# Mutational analysis of a nanobody designed against an acyl carrier protein

The target is an acyl carrier protein from a Betaproteobacteria bacterium, a member of the family that carries growing acyl chains during fatty acid synthesis. The site comprises a largely hydrophobic helical face and an adjoining loop, with acidic residues around the edge.

Target sequence: MDTLTTVQQLIAAEAELKPEDLAPGRPLEELGVDSLSVLMVAFKIEDTFGVKMPEDRVPLRTLQDIADLVDRLVAEQSANRSSTK

The binder is a nanobody (VHH) of 125 residues, with this starting sequence: QVQLQESGGGTVQPGGSLKLSCSAAPEVIRGVDVMGWFRQAPGQEREFVAGIAWDSGRTYYADSVKGRFTISRDNAMNAVYLQMNSVKAEDTAVYYCAAFEVRLDDLWWRRLSYWGQGTQVTVSS

Here is the predicted structure of the unmutated complex.
Amino acid sequence: MDTLTTVQQLIAAEAELKPEDLAPGRPLEELGVDSLSVLMVAFKIEDTFGVKMPEDRVPLRTLQDIADLVDRLVAEQSANRSSTK
Amino acid sequence: QVQLQESGGGTVQPGGSLKLSCSAAPEVIRGVDVMGWFRQAPGQEREFVAGIAWDSGRTYYADSVKGRFTISRDNAMNAVYLQMNSVKAEDTAVYYCAAFEVRLDDLWWRRLSYWGQGTQVTVSS
Repeated sequence: MDTLTTVQQLIAAEAELKPEDLAPGRPLEELGVDSLSVLMVAFKIEDTFGVKMPEDRVPLRTLQDIADLVDRLVAEQSANRSSTK
Repeated sequence: QVQLQESGGGTVQPGGSLKLSCSAAPEVIRGVDVMGWFRQAPGQEREFVAGIAWDSGRTYYADSVKGRFTISRDNAMNAVYLQMNSVKAEDTAVYYCAAFEVRLDDLWWRRLSYWGQGTQVTVSS
């Protein structure tokens, strides 16, 4: 399962939305998720992909932007932590 | 000046109850979006326990504590609480209060976090 599909499922489950309502280009602000849901999705992404989300402000407007960020973090951090966390 | 201060830890028997408290400094509350509790047992990574959205009061629980623990807040006291019921040996850990600013404007991701020093909870027969 690719990164985008996995992220769609995590967000859909957390926000109680159907995956088909999560178009990749749709602005995240339009999804009606609150700060608690955002935080929980971030934690679930970290656990699912074995990554740490950035400390700095990151421009993420859409679901596709999240998937692209996760792909970059996996490539970057798996090179540094190939055996354990 | 401490930004987050936990209290209420101690020893409790399996099946018992304990209430943790966390008071937040005004500068933490001013910007807070979510407050929550994490825990860390020896040899394990810190794990999420429960969270509460400051504005709405909506709550979220880790599966391992659902139905047993309750998070709540008191706006007048700038405080958040964790009521622990039906405790189990696996609940033994240092419990940390945390506060988060999580913004979703043109950035869905910005996380600024504050952490307390932790309070020990020990579940023993």

Residues are numbered sequentially along each chain, not by an antibody scheme. All structures and binding outcomes described here come from computation rather than experiment.

In the starting model, binder Val34, Phe100 and Val102 gather around target Leu39, while framework residues Phe38 and Phe48 meet target Phe43 and Met40, respectively. CDR2 covers target Leu36, and CDR3 runs along the target loop from Pro54 to Leu60. Each trial mutates the baseline, meaning the best design so far, and is compared with it.

## Trial 1: R58L/T59Y/D106S

Against the target, the R58L/T59Y/D106S variant is predicted to perform worse than the baseline. In CDR2, Arg58 forms a salt bridge with target Asp34, hydrogen-bonds to Ser37 and rests against Leu36, whereas leucine only grazes Asp34 and Leu36. Binder position 59 stays marginal, CDR3 position 106 loses a faint contact with target Glu29, and binder Val102 loses its backbone hydrogen bond to target Ser35. Removing the arginine is a plausible cause, although this trial does not isolate it.

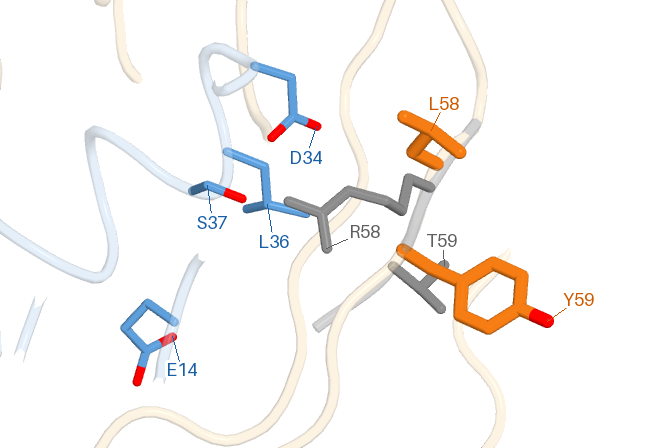
R58L and T59Y, with old side chains in gray, new ones in orange, and target Glu14, Asp34, Leu36 and Ser37 in blue. Throughout, dashed lines are the polar contacts of just the one model drawn; the discussion ignores those that don't recur across predictions.

## Trial 2: F100Y

For F100Y, the computed verdict is an improved binder. Phe100 in CDR3 lies against target Leu39, and tyrosine keeps that contact while also reaching Phe43. Elsewhere, binder Leu104 gains contact with target Leu28, and binder Leu107 forms a backbone hydrogen bond with target Leu60. The slightly longer aromatic side chain may help seat the whole loop. F100Y is carried forward.

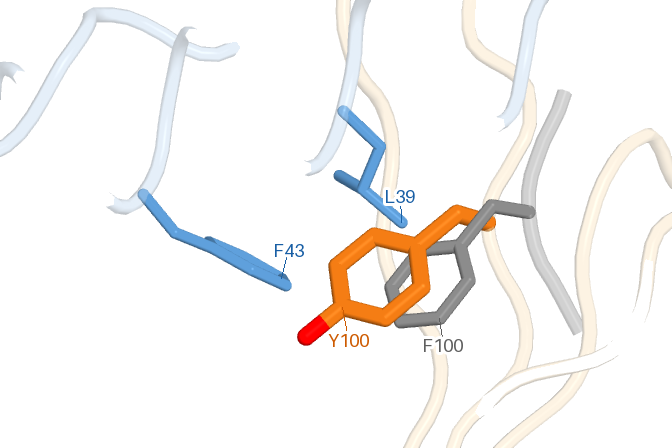
F100Y beside target Leu39 and Phe43.

## Trial 3: R111L

Against the baseline, R111L likely loses on predicted binding. Arg111 in CDR3 makes a salt bridge with target Glu46 and a hydrogen bond to the backbone of Met53. Leucine can make neither and settles against target Leu39, while binder Leu104 loses contact with target Leu28. The new hydrophobic contact apparently does not repay the lost polar ones.

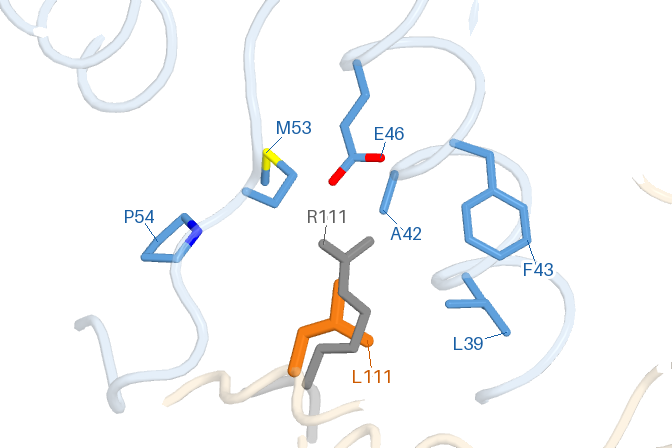
R111L with target Leu39, Ala42, Phe43, Glu46, Met53 and Pro54.

## Trial 4: S113G

The S113G variant's modelled grip on the target is looser than before. Ser113 in CDR3 hydrogen-bonds to target Glu55, and glycine has no hydroxyl with which to do so. The pose shifts, separating binder Tyr100 from target Phe43 and binder Trp108 from target Pro59, and breaking the backbone bond between binder Trp109 and target Val58. A new salt bridge from binder Glu45 to target Lys52 does not compensate, suggesting that the serine helps hold CDR3 in place.

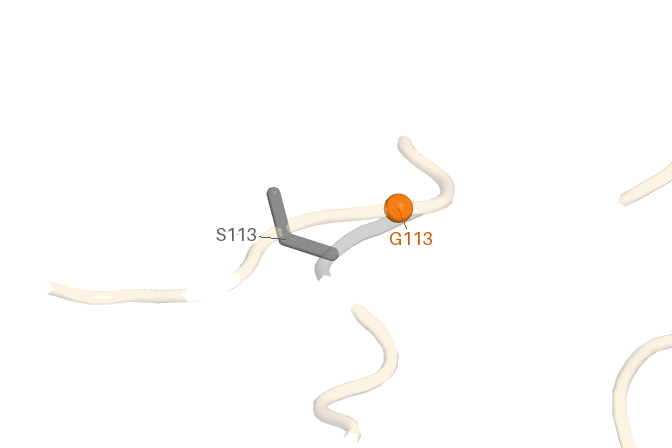
S113G, with the old binder superimposed on the new pose and no target residue near enough to draw.

## Trial 5: A53E/R58S/S113D

The A53E/R58S/S113D variant is predicted to perform far worse than the baseline. It yields no reliable pose, so its contacts cannot be described. In the baseline, CDR2 residue Ala53 grazes target Leu36, binder Arg58 pairs with target Asp34, and binder Ser113 bonds to target Glu55. Removing a positive charge and adding negative ones may cause repulsion at this acidic site, but no single mutation can be blamed.

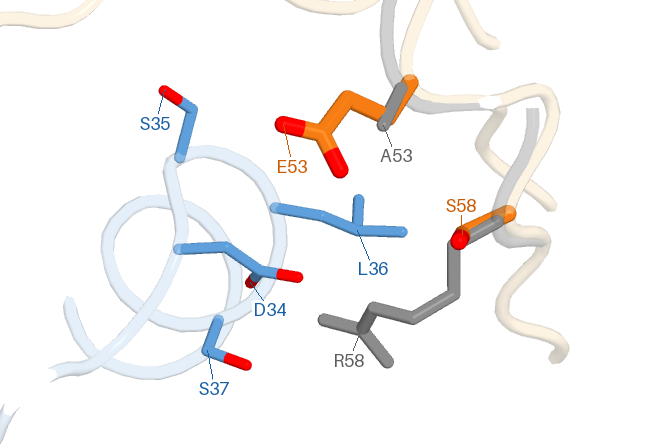
R58S and A53E with target Asp34, Ser35, Leu36 and Ser37.

## Trial 6: A53G/Y100Q/D106N

For A53G/Y100Q/D106N, the computed verdict is a severely impaired binder. Again, the binder cannot be placed with confidence. Y100Q removes the ring that lies against target Leu39 and Phe43, A53G removes a methyl group near target Leu36, and D106N neutralizes a negative charge near target Glu29. Loss of the ring is a reasonable suspect, although the effects cannot be separated.

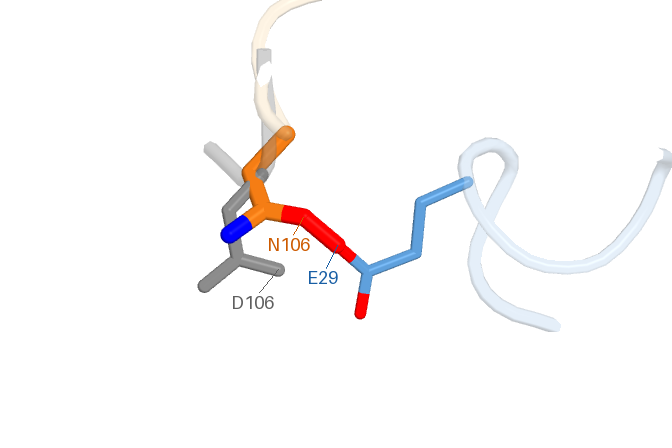
D106N beside target Glu29.

## Trial 7: R103S/W108Y/W109F

Against the baseline, R103S/W108Y/W109F likely ties on predicted binding. Within CDR3, position 103 has no stable target contact before or after. Tyr108 keeps target Arg57 and Pro59 but loses Val58. Phe109 retains target Val38, Leu60 and the backbone bond to Val58, while giving up Ala42, Met53 and Pro54. Binder Arg111 also loses its bond to target Met53. Smaller rings appear adequate, perhaps because the backbone pairing survives, but the mutations are not kept.

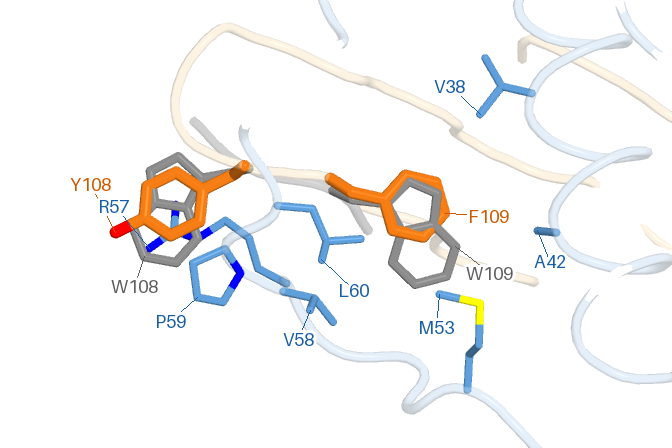
W109F and W108Y with target Val38, Ala42, Met53 and Arg57 through Leu60.

## Trial 8: L104H

The L104H variant's predicted grip is looser than the baseline's. Leu104 in CDR3 makes a hydrophobic contact with target Leu28, whereas the more polar histidine only brushes Ser35. Binder Leu107 also loses its backbone bond to target Leu60, and binder Trp109 loses contact with target Met53. The leucine may therefore anchor the surrounding stretch of loop.

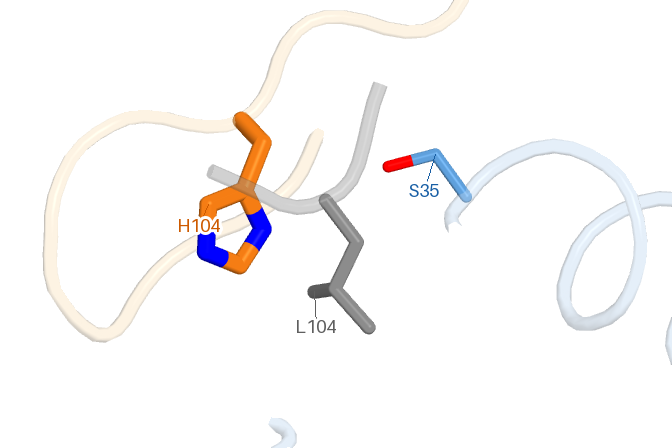
L104H near target Ser35, with the old binder superimposed on the new pose.

## Trial 9: L107I

Against the target, L107I is expected to perform on par with the baseline. Either residue at this CDR3 position lies against target Arg61 and makes a backbone hydrogen bond with Leu60. Moving the side-chain branch leaves these contacts intact, which is consistent with the tie, and the baseline stands.

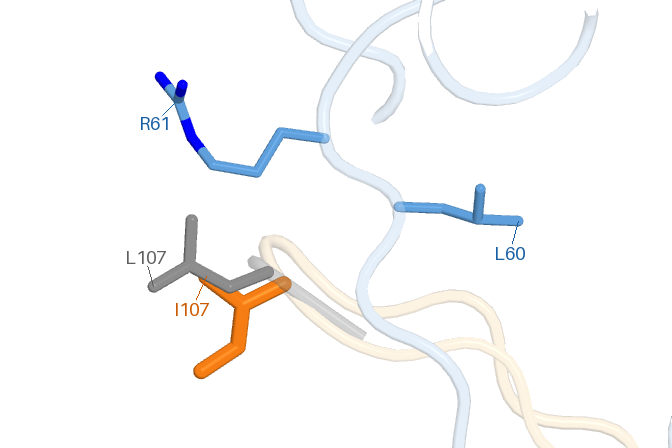
L107I beside target Leu60 and Arg61.

## Trial 10: R58S

For R58S, the computed verdict is an impaired binder. Serine only skims target Asp34 and Leu36, giving up the arginine's salt bridge to Asp34, hydrogen bond to Ser37 and close contact with Leu36. This single mutation shows that Arg58 matters in the model, probably through both charge and reach. The loss is smaller than in trial 5, suggesting that A53E, S113D or both add to the damage there.

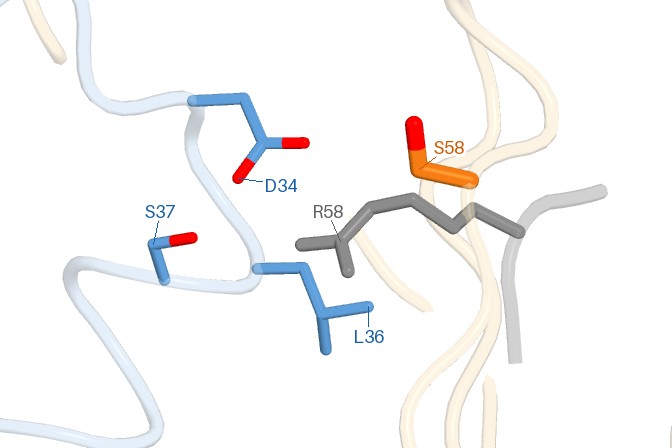
R58S with target Asp34, Leu36 and Ser37.

## Trial 11: Y60D

Against the baseline, Y60D likely ties on predicted binding. Tyr60 in CDR2 hydrogen-bonds to target Glu14 and lies against Leu36 and Met40. Aspartate gives up these contacts and puts a like charge near Glu14. The contacts do not explain the tie, and the baseline keeps tyrosine.

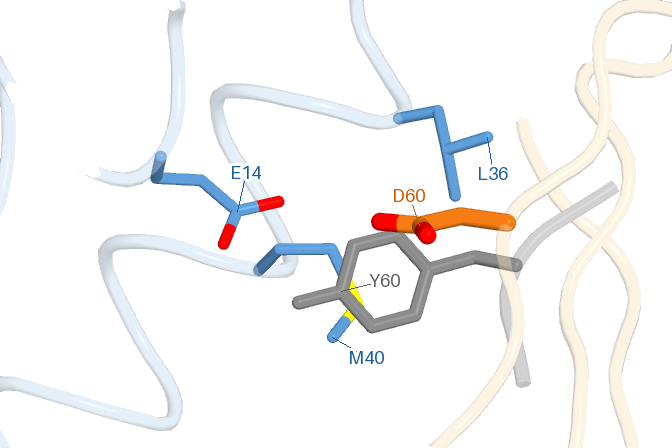
Y60D with target Glu14, Leu36 and Met40.

## Trial 12: R111G

The R111G variant's modelled grip is looser than before. Glycine forfeits the bonds to target Glu46 and Met53, leaving only a glancing contact with Glu55. Binder Phe48, Arg58 and Ser113 also lose contacts with target Phe43, Leu36 and Glu55, respectively. Since both glycine and leucine fall short, the long, positively charged side chain seems to be what counts.

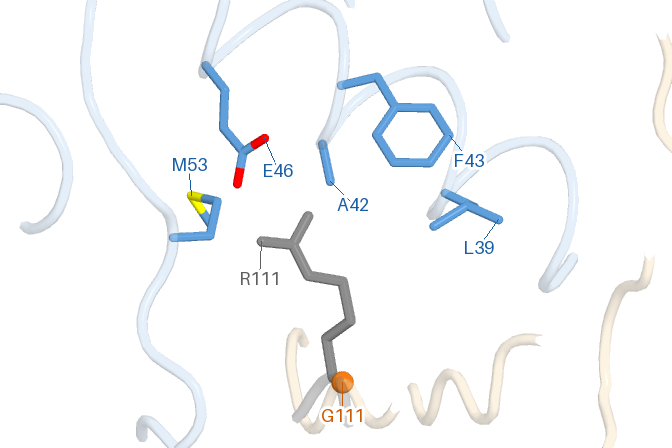
R111G with target Leu39, Ala42, Phe43, Glu46 and Met53.

## Trial 13: L107G

Against the target, L107G is predicted to perform better than the baseline. Glycine keeps the backbone bond with target Leu60 but drops the contact with Arg61, and binder Arg111 loses its bond to target Met53. These contacts do not account for the gain. One possibility is that glycine lets the backbone adopt a more comfortable shape than leucine or isoleucine allows. L107G joins F100Y in the baseline.

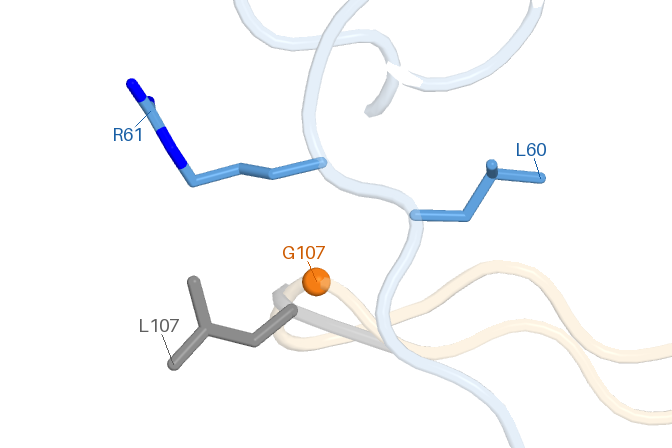
L107G beside target Leu60 and Arg61.

## Trial 14: R111L

For R111L on the Gly107 baseline, the computed verdict is an impaired binder. The salt bridge to target Glu46 gives way to faint contacts with Leu39, Pro54 and Glu55, and binder Trp109 loses contact with target Met53. Because this baseline already lacks the arginine's hydrogen bond to Met53, the result points more directly to the salt bridge.

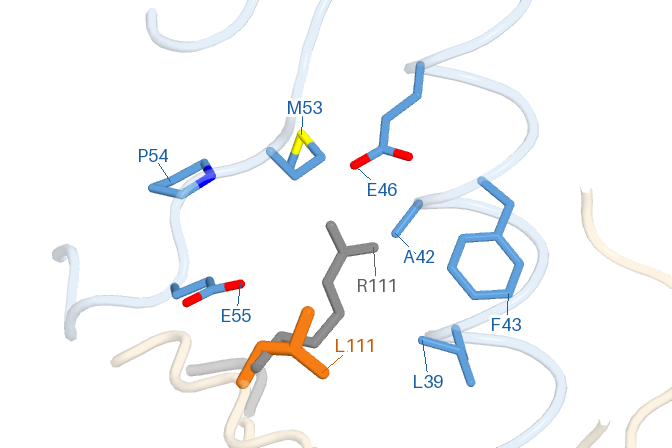
R111L with target Leu39, Ala42, Phe43, Glu46 and Met53 through Glu55.

## Trial 15: A53N/D106G/W108Y

Against the baseline, A53N/D106G/W108Y likely wins on predicted binding. Where binder Ala53 only grazes target Leu36, Asn53 hydrogen-bonds to target Asp34. D106G removes a negative charge close to target Glu29 and forms a backbone hydrogen bond to that residue instead. Binder Tyr108 covers target Arg57, Val58 and Pro59 as tryptophan does. A better match to the acidic edge plausibly underlies the gain, although no mutation is isolated. All three are carried forward.

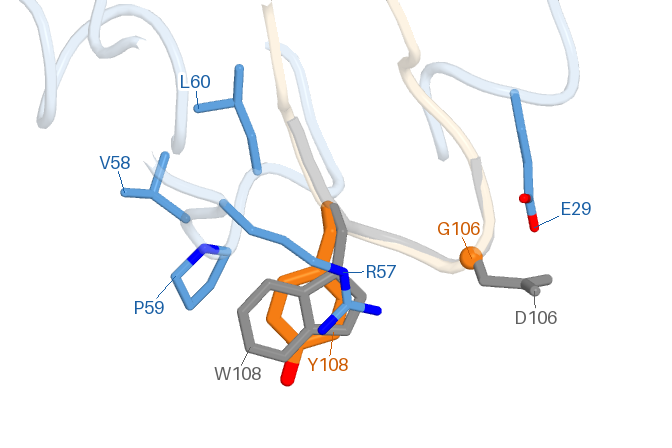
W108Y and D106G with target Glu29 and Arg57 through Leu60.

## Trial 16: R111L

With R111L made on the updated baseline, the predicted grip is again looser. Leucine abandons the salt bridge to target Glu46 and makes only slight contact with Leu39, Pro54 and Glu55. No other contact is lost, which strengthens the inference that the charge pair itself matters.

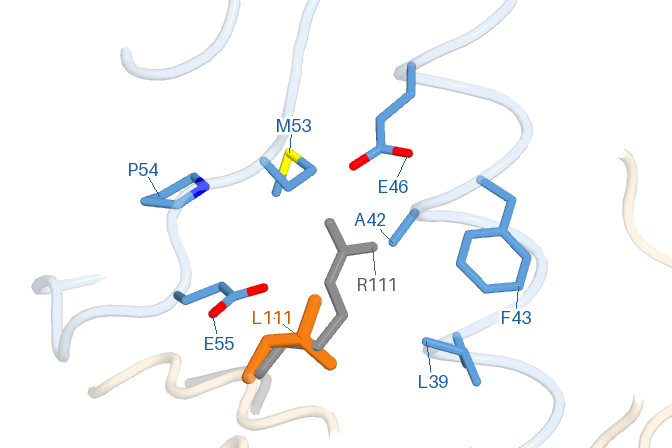
R111L among target Leu39, Ala42, Phe43, Glu46 and Met53 through Glu55.

## Trial 17: G31I

The G31I variant is expected to perform on par with the baseline. Neither glycine nor isoleucine at this CDR1 position makes a lasting contact with the target, so the added bulk presumably has nothing to engage. The mutation is not kept.

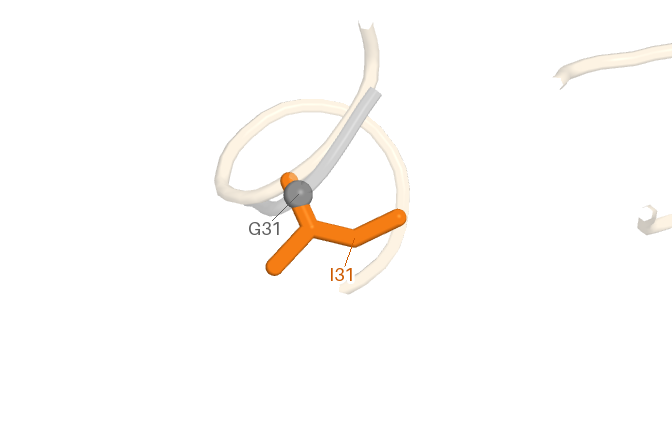
G31I, with no target residue near enough to draw.

## The final design

The best design overall comes from trial 15 and carries A53N/F100Y/D106G/L107G/W108Y. It is predicted to bind far better than the starting design, with moderate confidence in the modelled interface.

Final sequence: QVQLQESGGGTVQPGGSLKLSCSAAPEVIRGVDVMGWFRQAPGQEREFVAGINWDSGRTYYADSVKGRFTISRDNAMNAVYLQMNSVKAEDTAVYYCAAYEVRLDGGYWRRLSYWGQGTQVTVSS

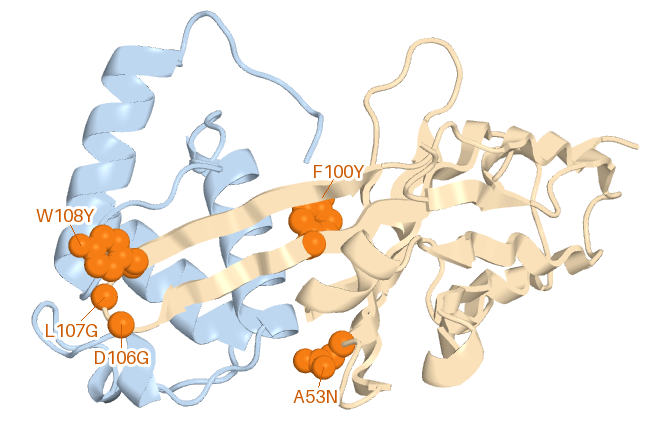
The final complex, with the target in pale blue, the binder in pale orange, and side chains that differ from the start as orange spheres.

## What this target wants from a binder

The predictions favor hydrophobic cover for the target's nonpolar helical residues, with binder Tyr100 against target Leu39 and Phe43 and binder Leu104 against target Leu28. Along the target loop, they favor backbone pairing from binder positions 107 and 109 to target Leu60 and Val58. Glycine is the best residue tried at 107, and the aromatic residues at 108 and 109 appear to tolerate smaller rings.

Around the acidic edge, the predictions favor positive charges and hydrogen-bond donors: binder Arg58 for target Asp34, Arg111 for target Glu46, and Ser113 for target Glu55. Binder Asn53 and Gly106 fit this pattern, although their benefit is seen only in combination with Tyr108. Binder positions 31 and 60 tolerate the substitutions tried, and Tyr60 shows that a residue rich in contacts need not be essential.

The predictions argue against replacing either key arginine with a small or hydrophobic residue, removing the hydroxyl at 113, or placing histidine at 104. On the weaker evidence of combined mutations, they also argue against losing the ring at 100 and against adding acidic side chains opposite the target's own.